User: The target is a SET domain-containing protein from Rhodobacterales: MLLVNHYVSQSPIHGLGVFTREPIRAGNTVWRYDPMFDVDIPASALAHFPEEAVETVLHHAEFIPHLQVFRLGNDGDMFMNHSETPSLIDCGEEMIAARDLPAGTELTCNYAHVCVLGFADTAPAPLIHGPLIHGPLMHGVAA

The starting minibinder is: EKLSEEDAEIISNIMKQVKIVKYDKEAKKYLKKEIEKEFKKAKAKGSSSNALHILLRRLLKKIAQ

A model of the two together, with the target as the first chain:
Amino acid sequence: MLLVNHYVSQSPIHGLGVFTREPIRAGNTVWRYDPMFDVDIPASALAHFPEEAVETVLHHAEFIPHLQVFRLGNDGDMFMNHSETPSLIDCGEEMIAARDLPAGTELTCNYAHVCVLGFADTAPAPLIHGPLIHGPLMHGVAA
Amino acid sequence: EKLSEEDAEIISNIMKQVKIVKYDKEAKKYLKKEIEKEFKKAKAKGSSSNALHILLRRLLKKIAQ
Repeated sequence: MLLVNHYVSQSPIHGLGVFTREPIRAGNTVWRYDPMFDVDIPASALAHFPEEAVETVLHHAEFIPHLQVFRLGNDGDMFMNHSETPSLIDCGEEMIAARDLPAGTELTCNYAHVCVLGFADTAPAPLIHGPLIHGPLMHGVAA
Repeated sequence: EKLSEEDAEIISNIMKQVKIVKYDKEAKKYLKKEIEKEFKKAKAKGSSSNALHILLRRLLKKIAQ
């Protein structure tokens, strides 16, 4: 759930993106998982969904491996783009502003980064290759 | 029908990479080949392969778009 006023518009990265309507200070929480607003769909439930619903889930959701759920957003966060210089730091169930963000800044994250306790910005994950795609040594995957 | 812990991490990593490479044709080619390798391994493994096999097949279809 995005905690700031936002809008969806054309993105210079690709297609649509999500943008803040208001300035955000570095370190402020911008996004938070909320079980009353965001949807956790058990992976087993997809077998009972129509094909188009499964496509929507796979397109927009994050997969949470230790819970085996697809976590689907319910607002503009579904349009958040990947960036190598992201405006947000992923801390797991929260995302914080990586720096001061003016109004109109695109909200982006690095999907390859893993947030660990005490380290909000982690080392980049390597490319998807060999043992890294199969093992838990890295909690993310690079392009 | 539950994925093993290892297979769940594989799916998590692939879904993240699909979002990263979405509009990079060369990176999509590499990701497609890696998913095909995982599909081959899943087919060889046995009982947990049904759920993993289905998810990998749908992710392959998605990245081809």

Where does it sit?

Expert: Its first and third helices lie against a target surface that includes Glu55, Leu58, His59, Phe63, Phe70 and Tyr111. All structures here are computed, and each mutation's effect is inferred from them rather than measured. Each trial is compared with the baseline, the best design so far.

User: Binder Lys62, in helix 3, forms a salt bridge with target Glu55, touches Leu58 and hydrogen-bonds to His59. Would p.Lys62His hurt the grip?

Expert: No, predicted binding improves, making this the baseline. His62 hydrogen-bonds to Glu55 and rests against all three residues. A compact polar ring may fit better, though the pose also shifts.

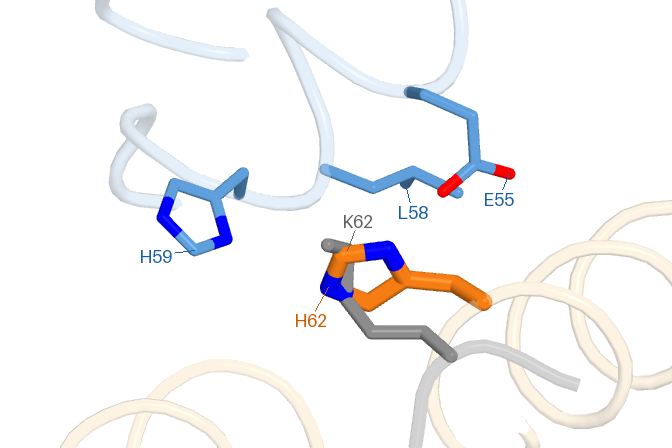
Binder p.Lys62His beside target Glu55, Leu58 and His59, with the old side chain gray, the new one orange and target residues blue. Dashes in these pictures mark polar contacts in a single prediction; some don't hold up in repeat predictions, and the text doesn't count them.

User: In binder helix 2, Ala27 touches target Leu137 and Leu31 has no steady partner. How would binding shift with p.Ala27Ile and p.Leu31Phe?

Expert: It is predicted to weaken sharply. Ile27 meets target Pro124 and Phe31 meets Leu132, but the pose moves and binder Lys22 loses its hydrogen bond to His59. The added bulk may disturb the fit.

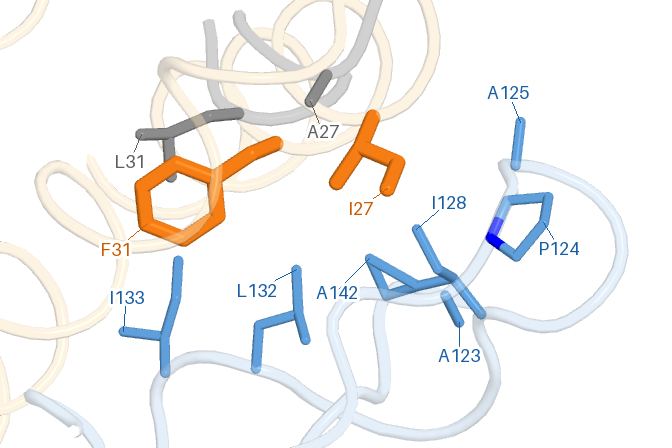
Binder p.Ala27Ile and p.Leu31Phe near target Pro124, Ile128 and Leu132.

User: Binder Glu34, also in helix 2, grazes target Ile128. Would p.Glu34Thr with p.Ala27Glu, at the Leu137 contact, raise or lower binding?

Expert: Lower it, the model suggests. Both new residues only brush the target's tail. Binder Lys22 and Arg58 lose hydrogen bonds, perhaps outweighing those Tyr23 gains.

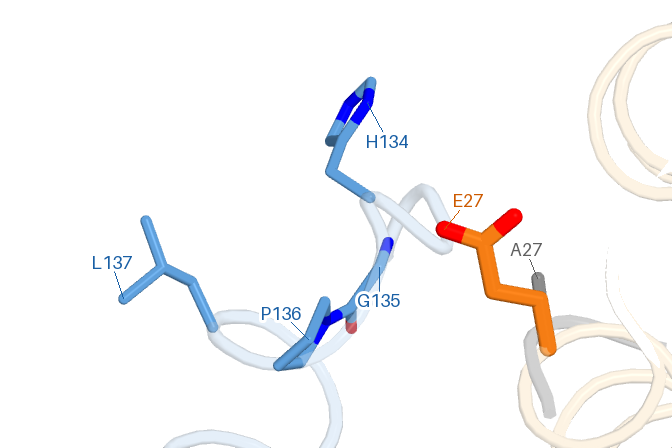
Binder p.Ala27Glu near target Gly135, Pro136 and Leu137.

User: Binder Leu55, in helix 3, rests on target Phe70. Can p.Leu55Val out-bind the baseline?

Expert: No, it falls short in the prediction. Valine still reaches Phe70, but contacts elsewhere loosen. Being shorter and less suited to helices, it may seat the binder less well.

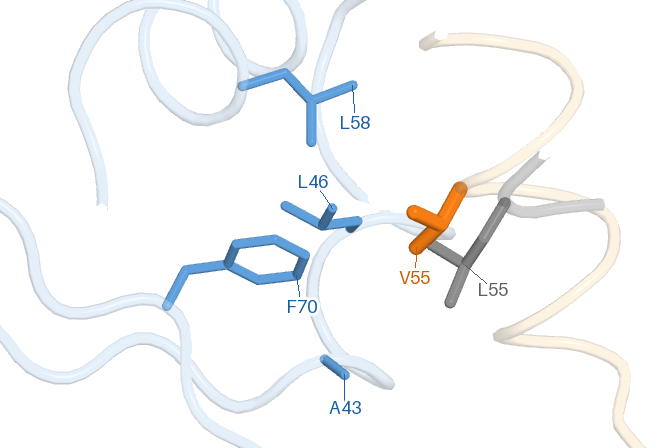
Binder p.Leu55Val beside target Leu58 and Phe70.

User: In binder helix 1, Lys19 hydrogen-bonds to the backbone of target His60 and Ala61 and touches Tyr111, while Lys22 bonds to His59. How would p.Lys19Phe with p.Lys22Leu fare?

Expert: Far worse by prediction, with no reliable placement of the binder. Neither new side chain can donate a hydrogen bond, a plausible cause.

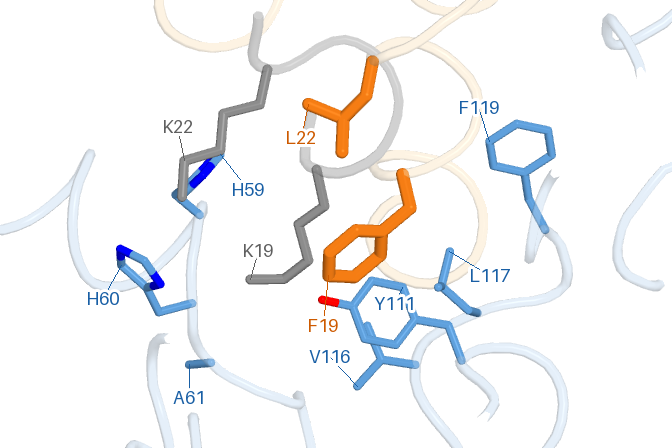
Binder p.Lys19Phe and p.Lys22Leu near target His59, His60, Ala61 and Tyr111.

User: Binder Leu3, in the opening loop, lies against target Gln68 and bonds to it through the backbone. Lys16, in helix 1, skims Tyr111. Is p.Leu3Asn with p.Lys16Ile harmful or helpful?

Expert: Very harmful, as modelled, and the pose becomes uncertain. Losing either leucine's packing or lysine's charge could be responsible.

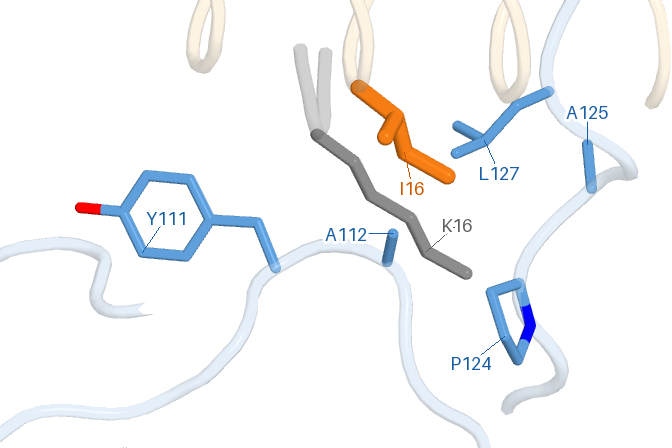
Binder p.Lys16Ile near target Tyr111 and Ala112.

User: Binder Glu38, in helix 2, touches target Ile128 and hydrogen-bonds to His129. Would p.Glu38Pro hurt, combined with p.Leu55Phe at the Phe70 contact?

Expert: Yes, predicted binding drops steeply. Pro38 has no lasting contact, while Phe55 touches target Leu58 and Phe70. Proline may disrupt the helix, or the ring may be too large.

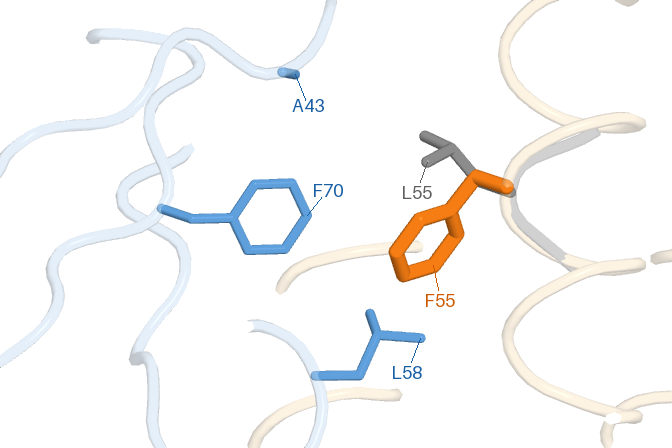
Binder p.Leu55Phe beside target Leu58 and Phe70.

User: How would binding shift with p.Ala27Tyr alone, at the contact with target Leu137?

Expert: It is expected to stay about level, so the baseline stands. Tyrosine only grazes target Leu127 and Ile133, suggesting this position has room but offers little grip.

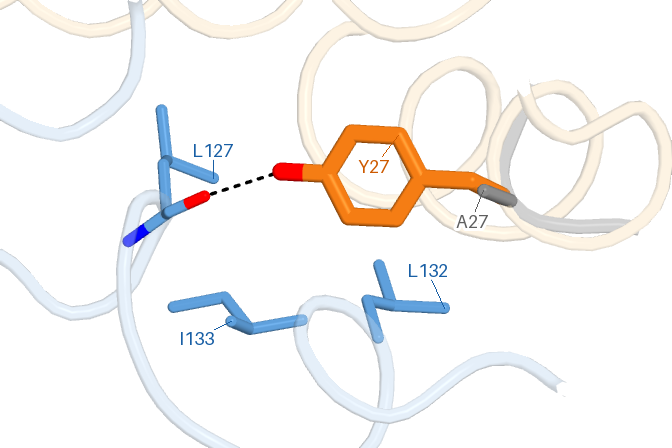
Binder p.Ala27Tyr near target Leu127, Leu132 and Ile133, with the old binder laid onto the new pose.

User: Would p.Leu3Asn with p.Lys19Tyr, changing the contacts with target Gln68 and with His60, Ala61 and Tyr111, raise or lower binding?

Expert: Lower it greatly, by prediction, leaving no dependable pose. Tyrosine may be unable to mimic lysine's flexible reach to the backbone, but Asn3 is equally suspect.

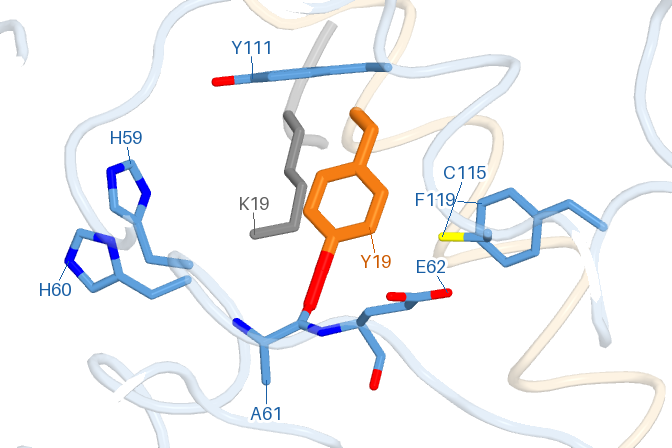
Binder p.Lys19Tyr near target His60, Ala61 and Tyr111.

User: Binder Ile14, in helix 1, touches target Ile128, and His62 sits against Glu55, Leu58 and His59. Can p.Ile14Val with p.His62Arg beat the baseline?

Expert: No, its computed binding is weaker. Val14 loses its contact, while Arg62 forms a salt bridge with Glu55 and bonds to His59. As with lysine, that charge pair brings no evident advantage, though valine may share the blame.

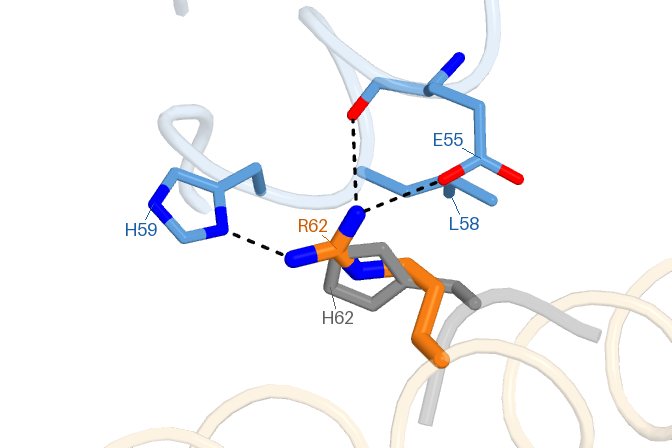
Binder p.His62Arg beside target Glu55, Leu58 and His59.

User: How would p.Lys22Leu fare alone, at the hydrogen bond to target His59?

Expert: Worse than the baseline, in the model. Leucine still touches His59 but cannot bond to it, so a donor seems useful here. The loss is smaller than with p.Lys19Phe included, implicating position 19 too.

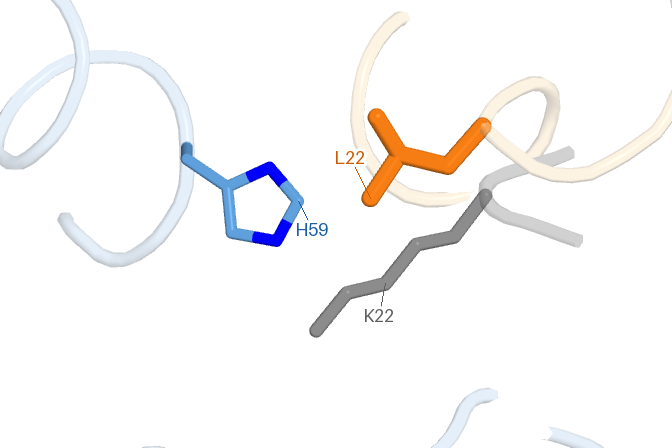
Binder p.Lys22Leu beside target His59.

User: Binder Glu38 contacts target Ile128 and His129, and Leu59, in helix 3, touches target Leu58. Is p.Glu38Asp with p.Leu59His harmful or helpful?

Expert: Harmful, the prediction says. Asp38 keeps the His129 bond but loses packing. Binder His59 still meets target Leu58, though a polar ring may suit that greasy partner less.

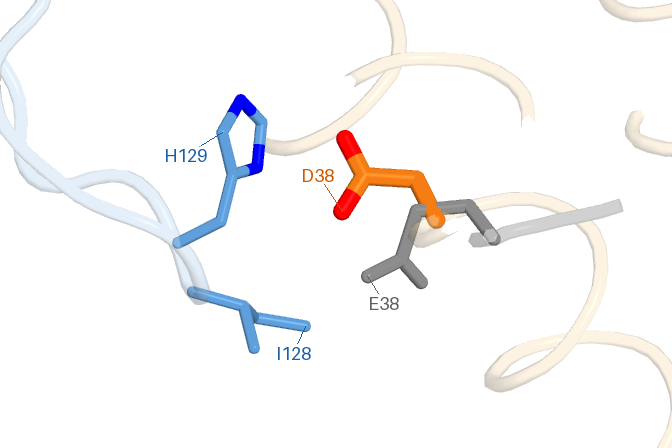
Binder p.Glu38Asp beside target Ile128 and His129.

User: Binder Lys41, in helix 2, brushes target His129, and Lys61, in helix 3, forms a salt bridge with Glu51. Would p.Lys41Leu with p.Lys61Ala hurt?

Expert: No, predicted binding holds steady, and the baseline stays. Leu41 has no regular partner and Ala61 only skims Glu55. The salt bridge looks dispensable, although new contacts in the shifted pose may compensate.

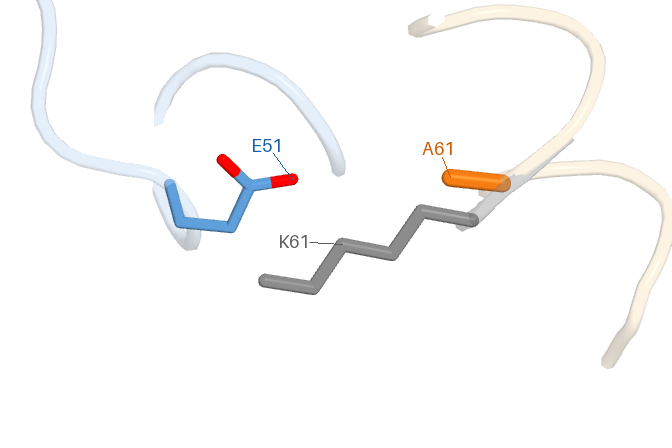
Binder p.Lys61Ala beside target Glu51.

User: How would binding shift with p.Leu59Thr, where the binder's leucine meets target Leu58?

Expert: It is expected to weaken. Threonine hardly reaches Leu58, and the pose moves. Together with the histidine result, this suggests a need for a sizeable nonpolar side chain.

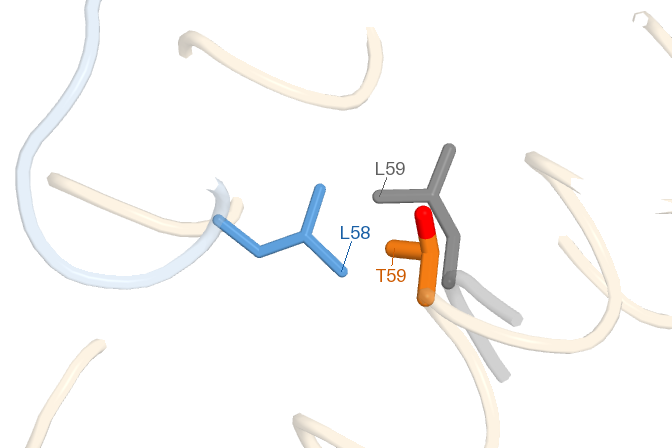
Binder p.Leu59Thr beside target Leu58.

User: Binder Asn13, in helix 1, touches target Pro126. Would p.Asn13Lys with p.Glu38Tyr, at the Ile128 and His129 contact, raise or lower binding?

Expert: Raise it, by prediction, and both mutations join the baseline. Lys13 just grazes Thr122 and Tyr38 has no steady contact, so neither explains the gain directly. The pose shifts and binder Ser12 regains a hydrogen bond to the Phe63 backbone, which may help.

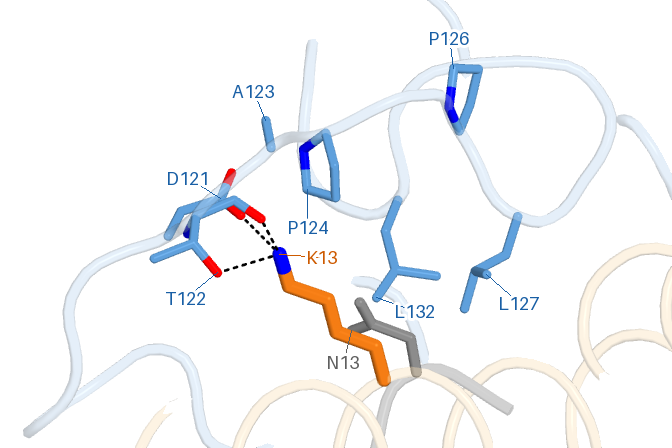
Binder p.Asn13Lys near target Thr122 and Pro126.

User: Binder Leu3 contacts target Gln68, while Ile10, in helix 1, has no lasting partner. Can p.Leu3Ser with p.Ile10Met outdo the baseline?

Expert: No, it falls far short in the model, without a trustworthy pose. Every polar replacement of Leu3 has gone this way, suggesting its packing matters, though none comes alone.

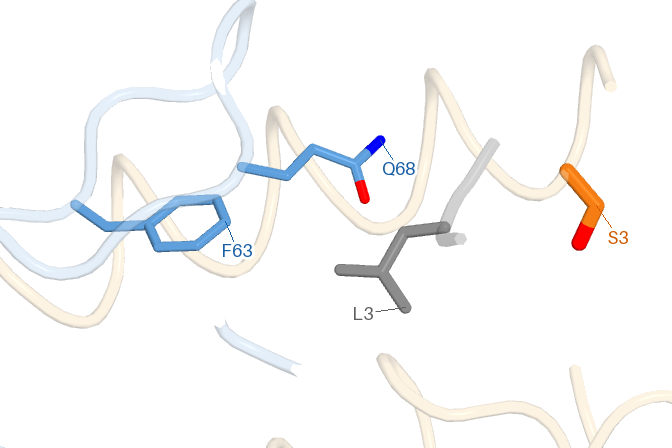
Binder p.Leu3Ser near target Phe63 and Gln68, with the variant laid onto the earlier design's pose.

User: Binder Lys16 now hydrogen-bonds to the backbone of target Val114, and Lys22 to His59. How would p.Lys16Arg with p.Lys22Arg fare?

Expert: Better, as predicted, and this becomes the baseline. In a shifted pose, Arg16 forms salt bridges with target Glu62 and Asp90, lies against Tyr111 and bonds to its backbone. Arg22 bonds to the His59 backbone. Arginine's broad charged tip plausibly suits these partners, but the credit cannot be divided.

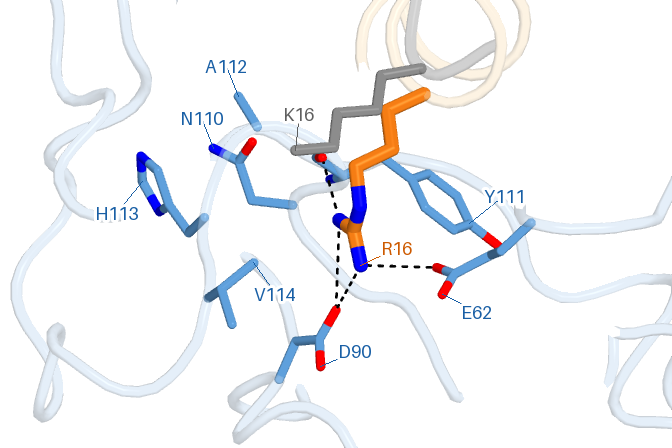
Binder p.Lys16Arg among target Glu62, Asp90, Tyr111 and Val114.

User: Binder Met15, in helix 1, nestles against target Leu58, Ala61 and Phe70, while Tyr38 has no steady contact. Is p.Met15Ser with p.Tyr38Ile harmful or helpful?

Expert: Harmful to predicted binding. Ile38 finds no partner either, and Ser15 only brushes Ala61 and Phe63, probably leaving the nonpolar patch underfilled.

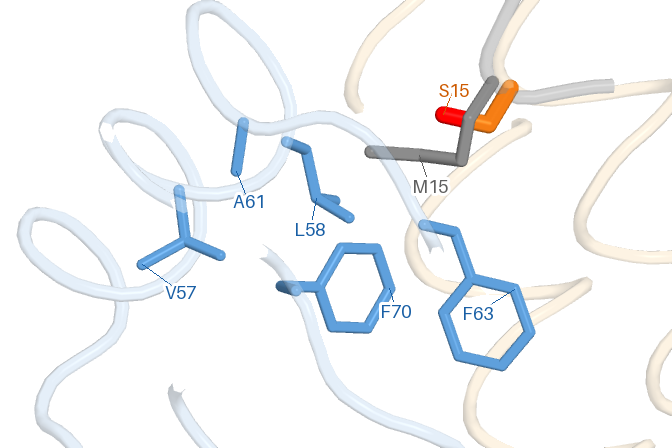
Binder p.Met15Ser near target Leu58, Ala61, Phe63 and Phe70.

User: Would p.Met15Ser hurt by itself, at that same patch?

Expert: Yes, modelled binding weakens. Serine scarcely reaches the patch, and binder Leu3 and Ser12 again stop packing against Phe63. Methionine's long nonpolar chain appears to seat this part of the binder.

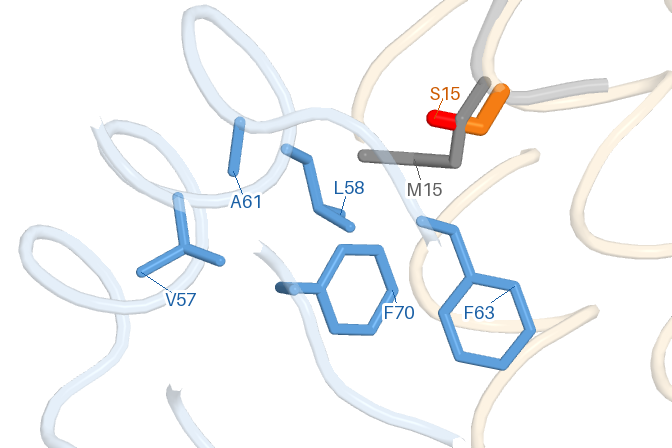
Binder p.Met15Ser beside target Leu58, Ala61, Phe63 and Phe70.

User: Which design is best overall?

Expert: The one carrying p.Asn13Lys, p.Lys16Arg, p.Lys22Arg, p.Glu38Tyr and p.Lys62His. It is predicted to bind far better than the starting design, with a confidently modelled interface.

Its sequence is: EKLSEEDAEIISKIMRQVKIVRYDKEAKKYLKKEIEKYFKKAKAKGSSSNALHILLRRLLKHIAQ

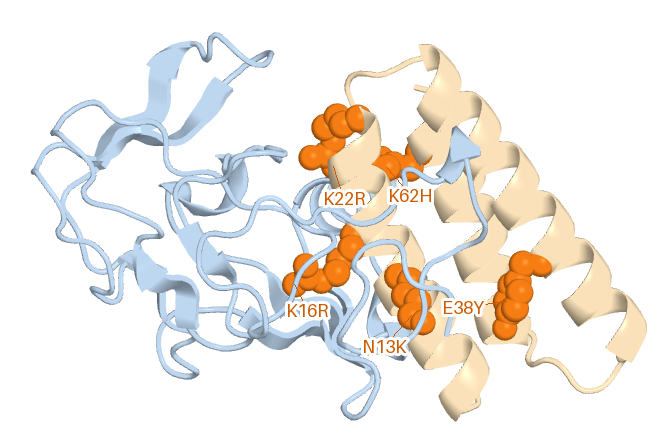
The final complex, with the target pale blue, the binder pale orange and side chains that differ from the start as orange spheres.

User: What does this target want from a binder?

Expert: The predictions favor nonpolar side chains against target Leu58, Phe63 and Phe70, supplied by binder Met15, Leu55, Leu59 and probably Leu3. Beside that patch, they favor long, positively charged donors: binder Arg16 toward target Glu62 and Asp90, and Lys19 and Arg22 toward the backbone from His59 to Ala61. Binder position 62 does best with histidine, against target Glu55, Leu58 and His59.

They disfavor shrinking the nonpolar residues or making them polar, and putting leucine at binder position 22. From paired mutations only, they also argue against aromatics at 19 and proline in helix 2. Contacts with the target's tail and the Glu51 salt bridge appear to matter less.